# Side-chain changes in a minibinder against a putative Vibrio quinol monooxygenase

Target, a putative quinol monooxygenase from an unclassified Vibrio: MANLTILAKIEAKPGQSEFVKQEVLKLVTPSRQDEGCIEYRLQADNNNDGLFVMFEVWQSSEMLKKHMETEHFQAFVKNTEGKIEPLVVNEMTELA

Starting design, a 64-residue minibinder: SRREKVEGALSTFRNLFAYMIIILKHEARELVREGVVSREEGREIIREAERGYRRAESFLISLL

This is the structural model for those sequences.
């Protein structure tokens, strides 16, 4: 089975960039330790300090589901309530 | 307040669904690939999930 590659766009609402940055940073280390996590790499946009992209690769959709059940993922969702634009998440095919 | 709590629920609902629909799309593709369901049935699974999501979203918005 091919790995599951996703890009998650996280965009802070005005005035929330530093708060959201700290919340996404807190997510990285524990997520990299989740079962089936192959990649978990945070990117920041150079022209918009409130725009972040998480590049994720998971061994399977089941491993991504388990990630969503973790305390650290659930805390991220709860702590960013009302402080981010709706998440935009896309599954990708690695072309190269 | 009621408004703040409903807004929080709406935010959480949208964000959780953004990830959950990826998993469901992946699973629907696997069911089609394995011949368990047709391509049309796989598409229908996704359409129904998205319809249910939009209805729940609209109801939450209506409580604001």
């Amino acid at each position: 089975m091919a790995n599951l590659t996703i890009l998650a766009k996280i965009e802070a609402k005005p005035g929330q960039s530093e708060f959201v940055k700290q919340e996404v940073l807190k997510l990285v280390t524990p997520s990299r330790q989740d079962e089936g996590c192959i990649e978990y790499r945070l990117q920041a946009d150079n022209n918009n300090d409130g725009l972040f992209v998480m590049f994720e690769v998971w061994q399977s959709s089941e491993m991504l589901k388990k990630h969503m059940e973790t305390e650290h993922f659930q805390a991220f969702v709860k702590n960013t309530e009302g402080k981010i634009e709706p998440l935009v998440v896309n599954e990708m095919t690695e072309l190269a | 307040s009621r408004r703040e709590k409903v807004e929080g629920a709406l935010s959480t609902f949208r964000n959780l669904f953004a990830y959950m629909i990826i998993i469901l799309k992946h699973e629907a593709r696997e069911l089609v690939r394995e011949g368990v369901v047709s391509r049309e049935e796989g598409r229908e699974i996704i359409r129904e999930a998205e319809r249910g999501y939009r209805r729940a979203e609209s109801f939450l918005i209506s409580l604001l």

The site spans strands and helices of the target. The strands contribute L4, I6, E56, V89, N90 and E91, the helices contribute S61, L64, K65, M68, F73 and V77, and loop residues such as E81 and L87 complete the surface. Much of it is hydrophobic, with polar groups among and around the nonpolar side chains.

The binder meets this site with its first helix. In the starting design, binder Y19 lies in the middle of the interface, S11, T12 and N15 form hydrogen bonds toward one end, and H26, E27 and R29 make polar contacts toward the other.

All structures and outcomes here are computed predictions, not measurements. Each design is made from the current lead, the best so far, and compared with it.

## Design 1: N15F

Replacing N15 in the binder's first helix with phenylalanine increases predicted affinity. The asparagine rests against target L87 and hydrogen-bonds to its backbone. The phenylalanine gives up that bond but keeps the contact, and it also reaches target F73, F76, V77 and I84.

Burying an aromatic ring in this hydrophobic cluster probably outweighs both the missing bond and the losses elsewhere, as binder L16, A18 and H26 part from target V77, V89 and S61, respectively. N15F is carried forward.

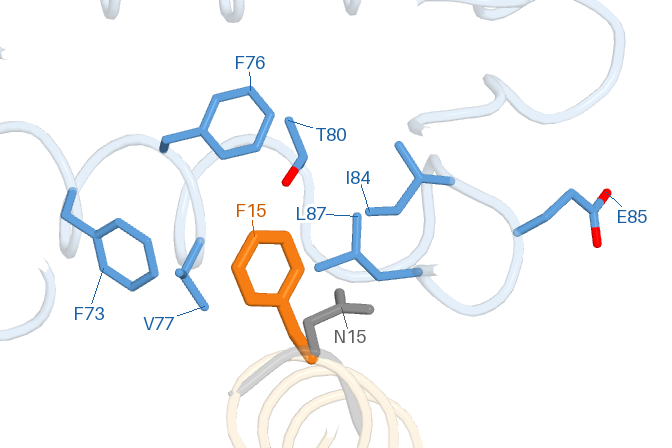
N15F is shown with the old side chain in gray, the new one in orange and target residues, including F73, F76, V77, I84 and L87, in blue. In every panel, a dashed line is a polar contact in that particular model; the text goes by what most predictions agree on, which may be fewer bonds.

## Design 2: G8Y

G8Y, earlier in the same helix, is predicted to destabilize the complex. The glycine only grazes target E81, whereas the tyrosine lies against both K78 and E81. At the same time, binder S11 loses its hydrogen bond to the target G82 backbone, and binder T12 loses its bond to E81. A bulky ring against charged residues may be a poor exchange for these polar interactions. The current lead keeps G8.

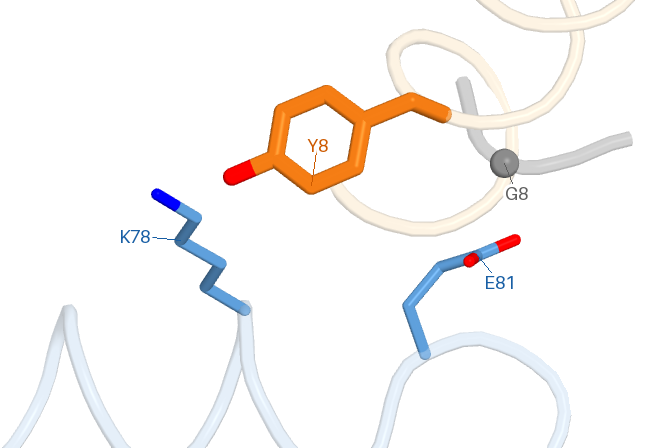
G8Y is shown beside target K78 and E81.

## Design 3: S11H

With S11H, computed binding goes up. The serine hydrogen-bonds to the backbone of target G82. The histidine instead bonds to target T80 and to the backbone of V77 and E81, and it fits against all of these as well as I84. Its ring offers both polar nitrogens and a flat face, which plausibly suits a spot where a target helix gives way to a loop.

Elsewhere, the hydrogen bond from binder T12 to target E81 is lost, while the backbone of binder G8 gains one to E81. Binder A18 regains target V89, and binder M20 meets target M68. S11H joins the current lead.

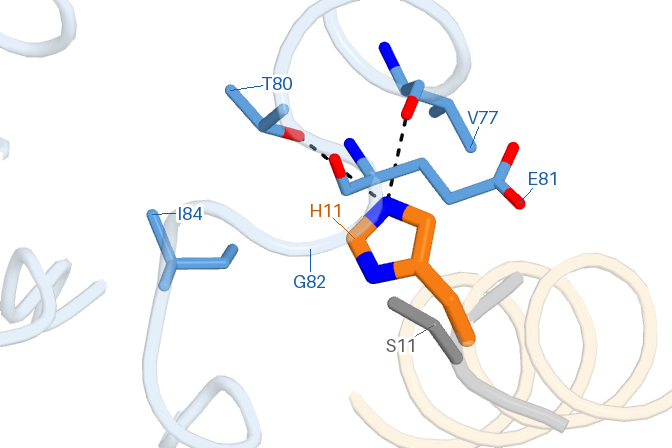
S11H is shown with target V77, T80, E81, G82 and I84.

## Design 4: I23L

Exchanging binder I23 for its isomer leucine is expected to hurt binding. The isoleucine sits against L64 and K65 on a target helix, and the leucine keeps these contacts and adds S61. However, binder Y19, M20 and H26 lose their packing against target I6, M68 and E91, respectively. The different branching may shift how the helix seats, so that similar hydrophobicity is not enough. I23 stays.

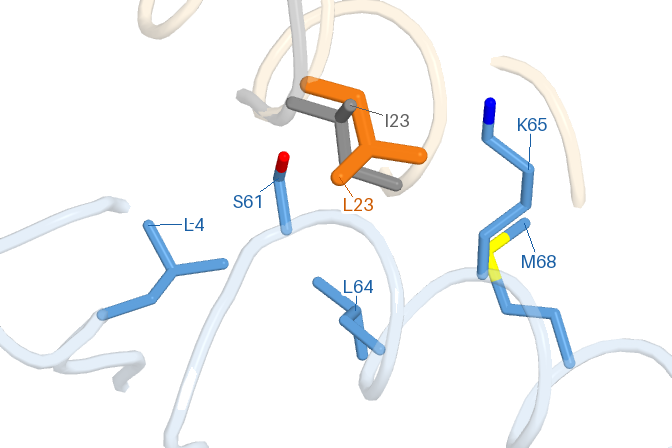
I23L is shown among target L4, S61, L64, K65 and M68.

## Design 5: H11N and A18E

When H11N and A18E are made together, predicted affinity decreases. Binder N11 still bonds to the target V77 backbone and touches E81, but it lacks the histidine's other hydrogen bonds and its packing against V77, T80 and I84. Binder E18 keeps the alanine's contact with target L87, loses V89 and places a charge beside nonpolar side chains. Binder T12 also leaves target V77, while binder I23 gains target S61.

Either change could be responsible, and this design does not separate them. Neither is kept.

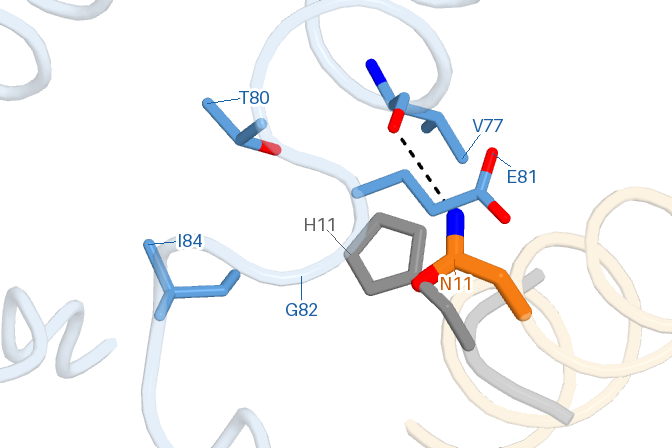
H11N is shown with target V77, T80, E81, G82 and I84.

## Design 6: E7Q

E7Q leaves computed binding about the same. Both glutamate and glutamine make only glancing contact with target E81 from this early part of the first helix. Removing a negative charge near an acidic residue can relieve repulsion, but this position seems too peripheral for that to matter. The current lead retains E7.

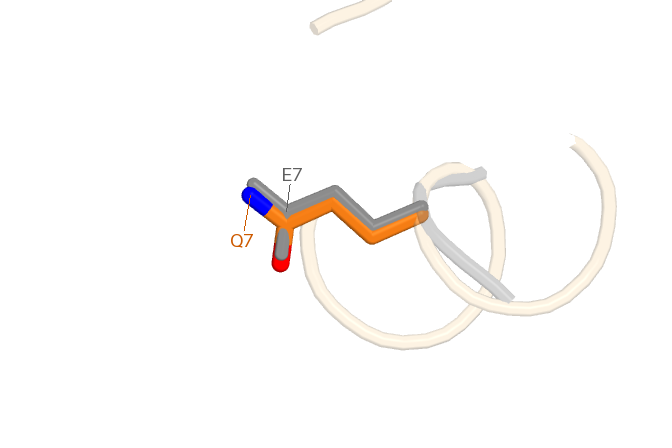
E7Q is shown with no target residue near enough to be drawn.

## Design 7: A18F

Phenylalanine in place of binder A18 is predicted to destabilize the complex. The alanine's methyl group lies against target L87 and V89, whereas the much larger ring touches only L87. Binder I23 gains target S61, evidently without compensating. Glutamate at position 18 also loses V89 in design 5, which suggests that the space suits a small side chain and that longer ones turn away from it. A18 is retained.

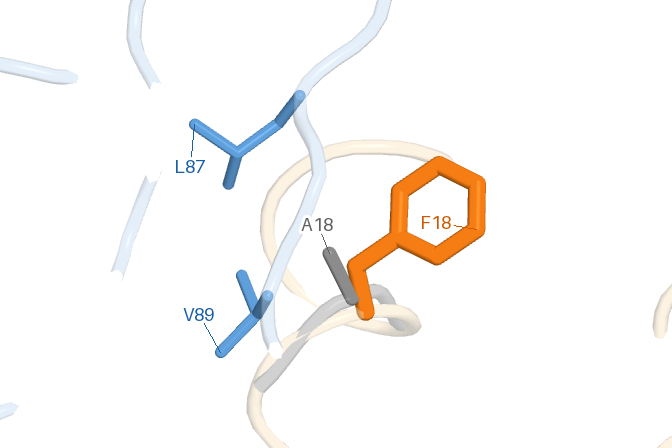
A18F is shown next to target L87 and V89.

## Design 8: Y19F

Predicted affinity is essentially unchanged by Y19F, at the center of the interface. Removing the hydroxyl eliminates the hydrogen bond to target E56, but the ring remains surrounded by target I6, L64, M68, F73, L87 and V89. The ring therefore appears to supply most of this position's contribution, and the hydrogen bond may only repay the cost of taking a hydroxyl out of water. The current lead keeps Y19.

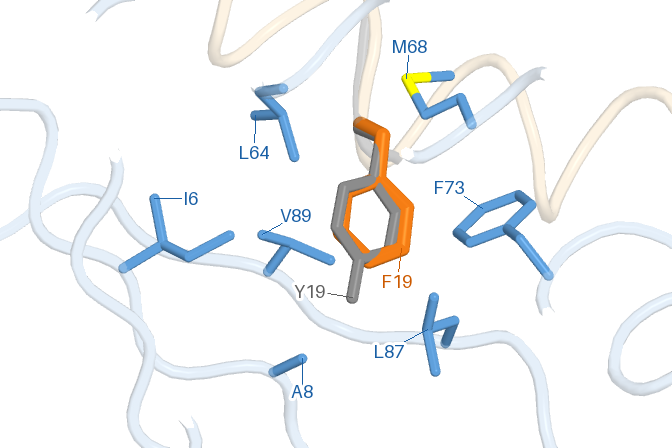
Y19F is shown among target I6, A8, L64, M68, F73, L87 and V89.

## Design 9: E27D and G42A

Combining E27D in the first helix with G42A in the second is expected to help binding. Binder D27 makes the same hydrogen bond to target S61 and salt bridge with target K65 as the glutamate. Binder position 42 has no lasting contact with the target before or after.

The contacts thus do not explain the gain. A shorter acidic side chain has less freedom to lose on binding, and alanine generally favors a helix more than glycine does, but neither change is tested alone. Both are carried forward.

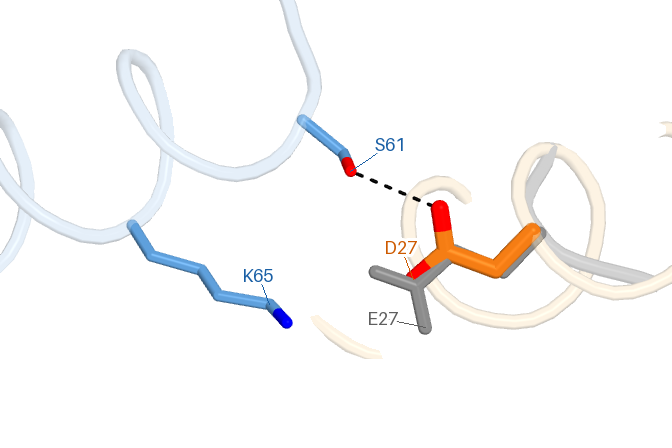
E27D is shown with target S61 and K65.

## Design 10: I23W

Computed binding goes down sharply with I23W. The tryptophan retains the isoleucine's contacts with target L64 and K65 and adds S61, while binder I22 gains target E91. These additions do not account for so large a drop. One possibility is that the indole is too bulky to sit comfortably against the target helix, in keeping with the sensitivity to shape suggested by leucine. The change is dropped.

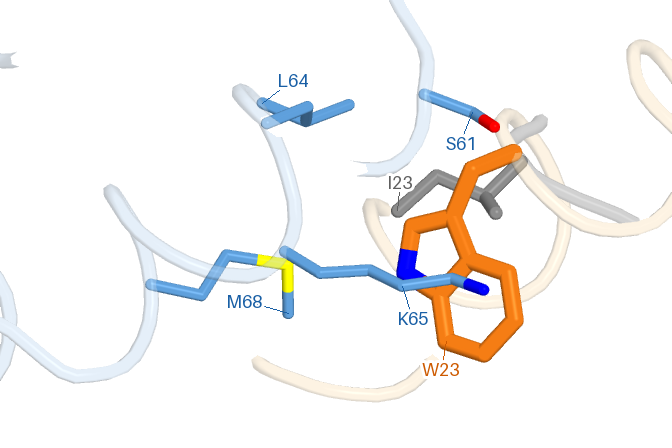
I23W is shown against target S61, L64, K65 and M68.

## Design 11: Y19F

Y19F, now made on a lead containing D27 and A42, again has little effect on predicted affinity. The hydrogen bond to target E56 disappears, while the ring keeps target L64, M68, F73, L87 and V89 and picks up I6. The agreement between the two backgrounds supports the view that aromatic packing matters more here than the hydroxyl. Y19 remains in the current lead.

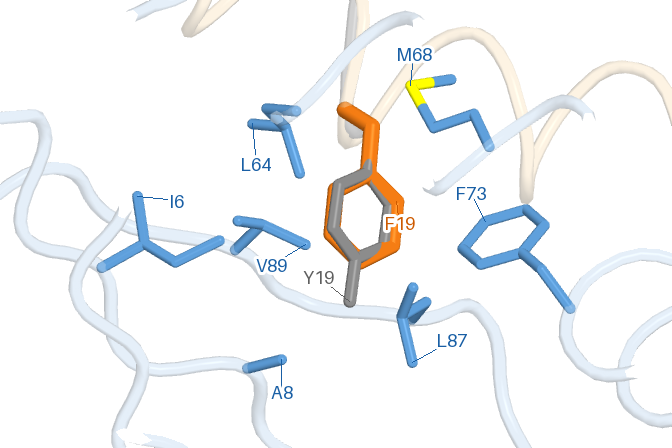
Y19F is shown with surrounding target residues, including I6, L64, M68, F73, L87 and V89.

## Design 12: V37I

V37I, in a binder loop, is expected neither to help nor to hurt. Neither side chain engages the target consistently, so the extra carbon has little to act on. A hydrogen bond appears between binder H26 and the backbone of target A2, but it brings no clear predicted benefit. The current lead keeps V37.

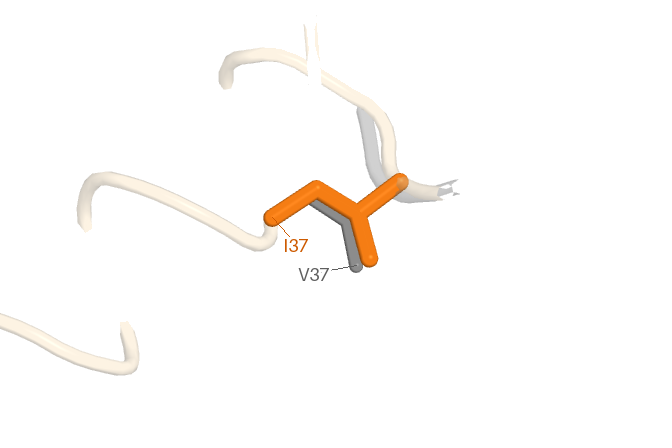
V37I is shown without target residues, none being close enough to draw.

## Design 13: E4V

Near the start of the first helix, E4V is predicted to stabilize the complex. The valine, like the glutamate, only brushes target E81, and the new contact is a distant one between binder I22 and target E91.

The local contacts offer no clear explanation. Reduced repulsion from target E81 is possible, although removing the nearby charge at binder E7 makes no evident difference in design 6. E4V is carried forward.

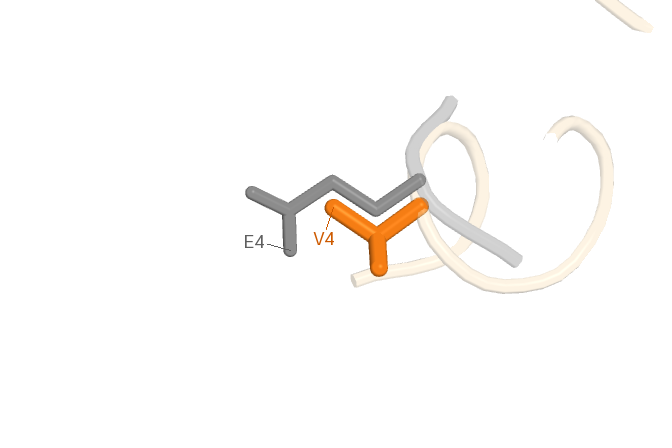
E4V is shown with no target residue within drawing distance.

## Design 14: I23N

Changing binder I23 to asparagine greatly decreases predicted affinity. In the current lead, the isoleucine touches target S61, L64 and K65. The asparagine reaches only S61, and binder M20 loses target M68.

A polar amide is probably a poor partner for target L64 and the hydrocarbon portion of K65. Together with leucine and tryptophan, it points to a need for both the nonpolar character and the particular shape of isoleucine. I23 is kept.

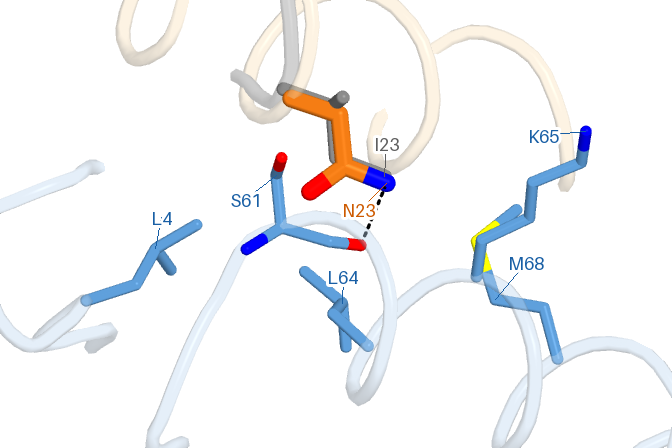
I23N is shown among target L4, S61, L64, K65 and M68.

## Design 15: F15Y and R29N

With F15Y and R29N together, computed binding goes down. Binder Y15 contacts the same target residues as the phenylalanine (F73, F76, V77, I84 and L87), but it brings a hydroxyl into that hydrophobic cluster. Farther along the helix, binder N29 loses the arginine's salt bridge with target E91 and forms no persistent contact in its place.

The cost could come from burying the hydroxyl, from breaking the charge pair or from both. The current lead retains F15 and R29.

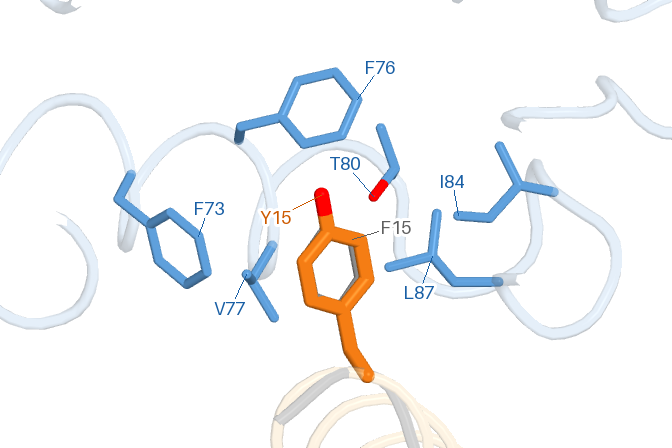
F15Y is shown with target F73, F76, V77, T80, I84 and L87.

## Design 16: G8N and A18F

The pairing of G8N and A18F is predicted to destabilize the complex substantially. Binder G8 hydrogen-bonds to target E81 through its backbone. The asparagine also bonds to E81 and rests against it, but binder H11 loses its own bond to the E81 backbone. Binder F18 again keeps target L87 and loses V89, while binder D27 gains a salt bridge with target K65.

The drop is larger than for A18F alone, although on a different lead, so an added cost from G8N is plausible but not isolated. As with G8Y, a side chain at position 8 may disturb neighboring hydrogen bonds. Neither change is kept.

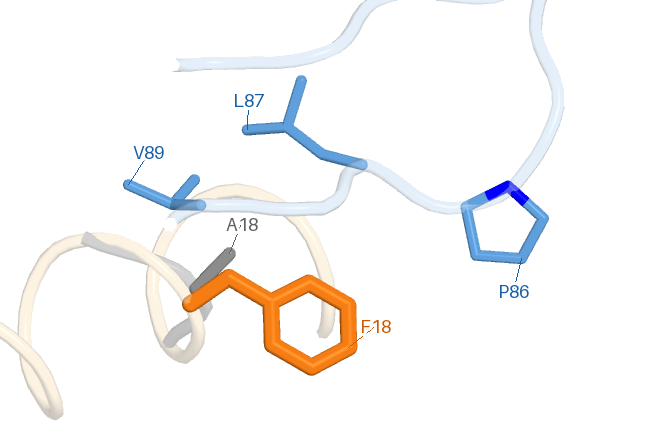
A18F is shown beside target P86, L87 and V89.

## The final design

Design 13 is the best overall. It carries E4V, S11H, N15F, E27D and G42A, its predicted binding is far better than that of the starting design, and its interface is modelled with confidence.

Final sequence: SRRVKVEGALHTFRFLFAYMIIILKHDARELVREGVVSREEAREIIREAERGYRRAESFLISLL

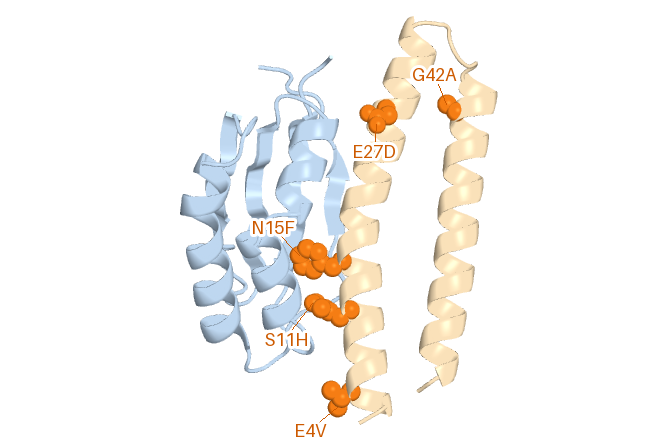
The whole final complex is shown with the target in pale blue, the binder in pale orange and the side chains that differ from the start as orange spheres.

## What this target wants from a binder

The predictions favor a helix with a hydrophobic center and polar contacts at both ends. At binder position 15, they favor phenylalanine against target F73, F76, V77, I84 and L87. Position 19 holds an aromatic ring in the neighboring hydrophobic patch, where tyrosine and phenylalanine serve about equally. Alanine is preferred at 18, against target L87 and V89, and isoleucine at 23, against target L64 and K65.

At one end, the predictions favor histidine at binder position 11, which combines packing with hydrogen bonds to target V77, T80 and E81, and glycine beside it at 8. At the other, binder D27 bonds to target S61, while binder H26 and R29 engage target E91, although none of these three is changed alone. Binder T12, M20 and I22 add packing but are never varied. E4V and the combination of E27D and G42A are also favored, for reasons the contacts leave open.

The predictions disfavor bulky rings at binder positions 8 and 18, and larger, polar or differently branched side chains at 23. Paired changes also argue, less directly, against asparagine at 8 or 11, a hydroxyl at 15, a negative charge at 18 and loss of the arginine at 29. Added bulk is expected to help where the target appears to offer room and matching chemistry, as it does opposite positions 11 and 15, but touching more target residues does not by itself raise predicted affinity.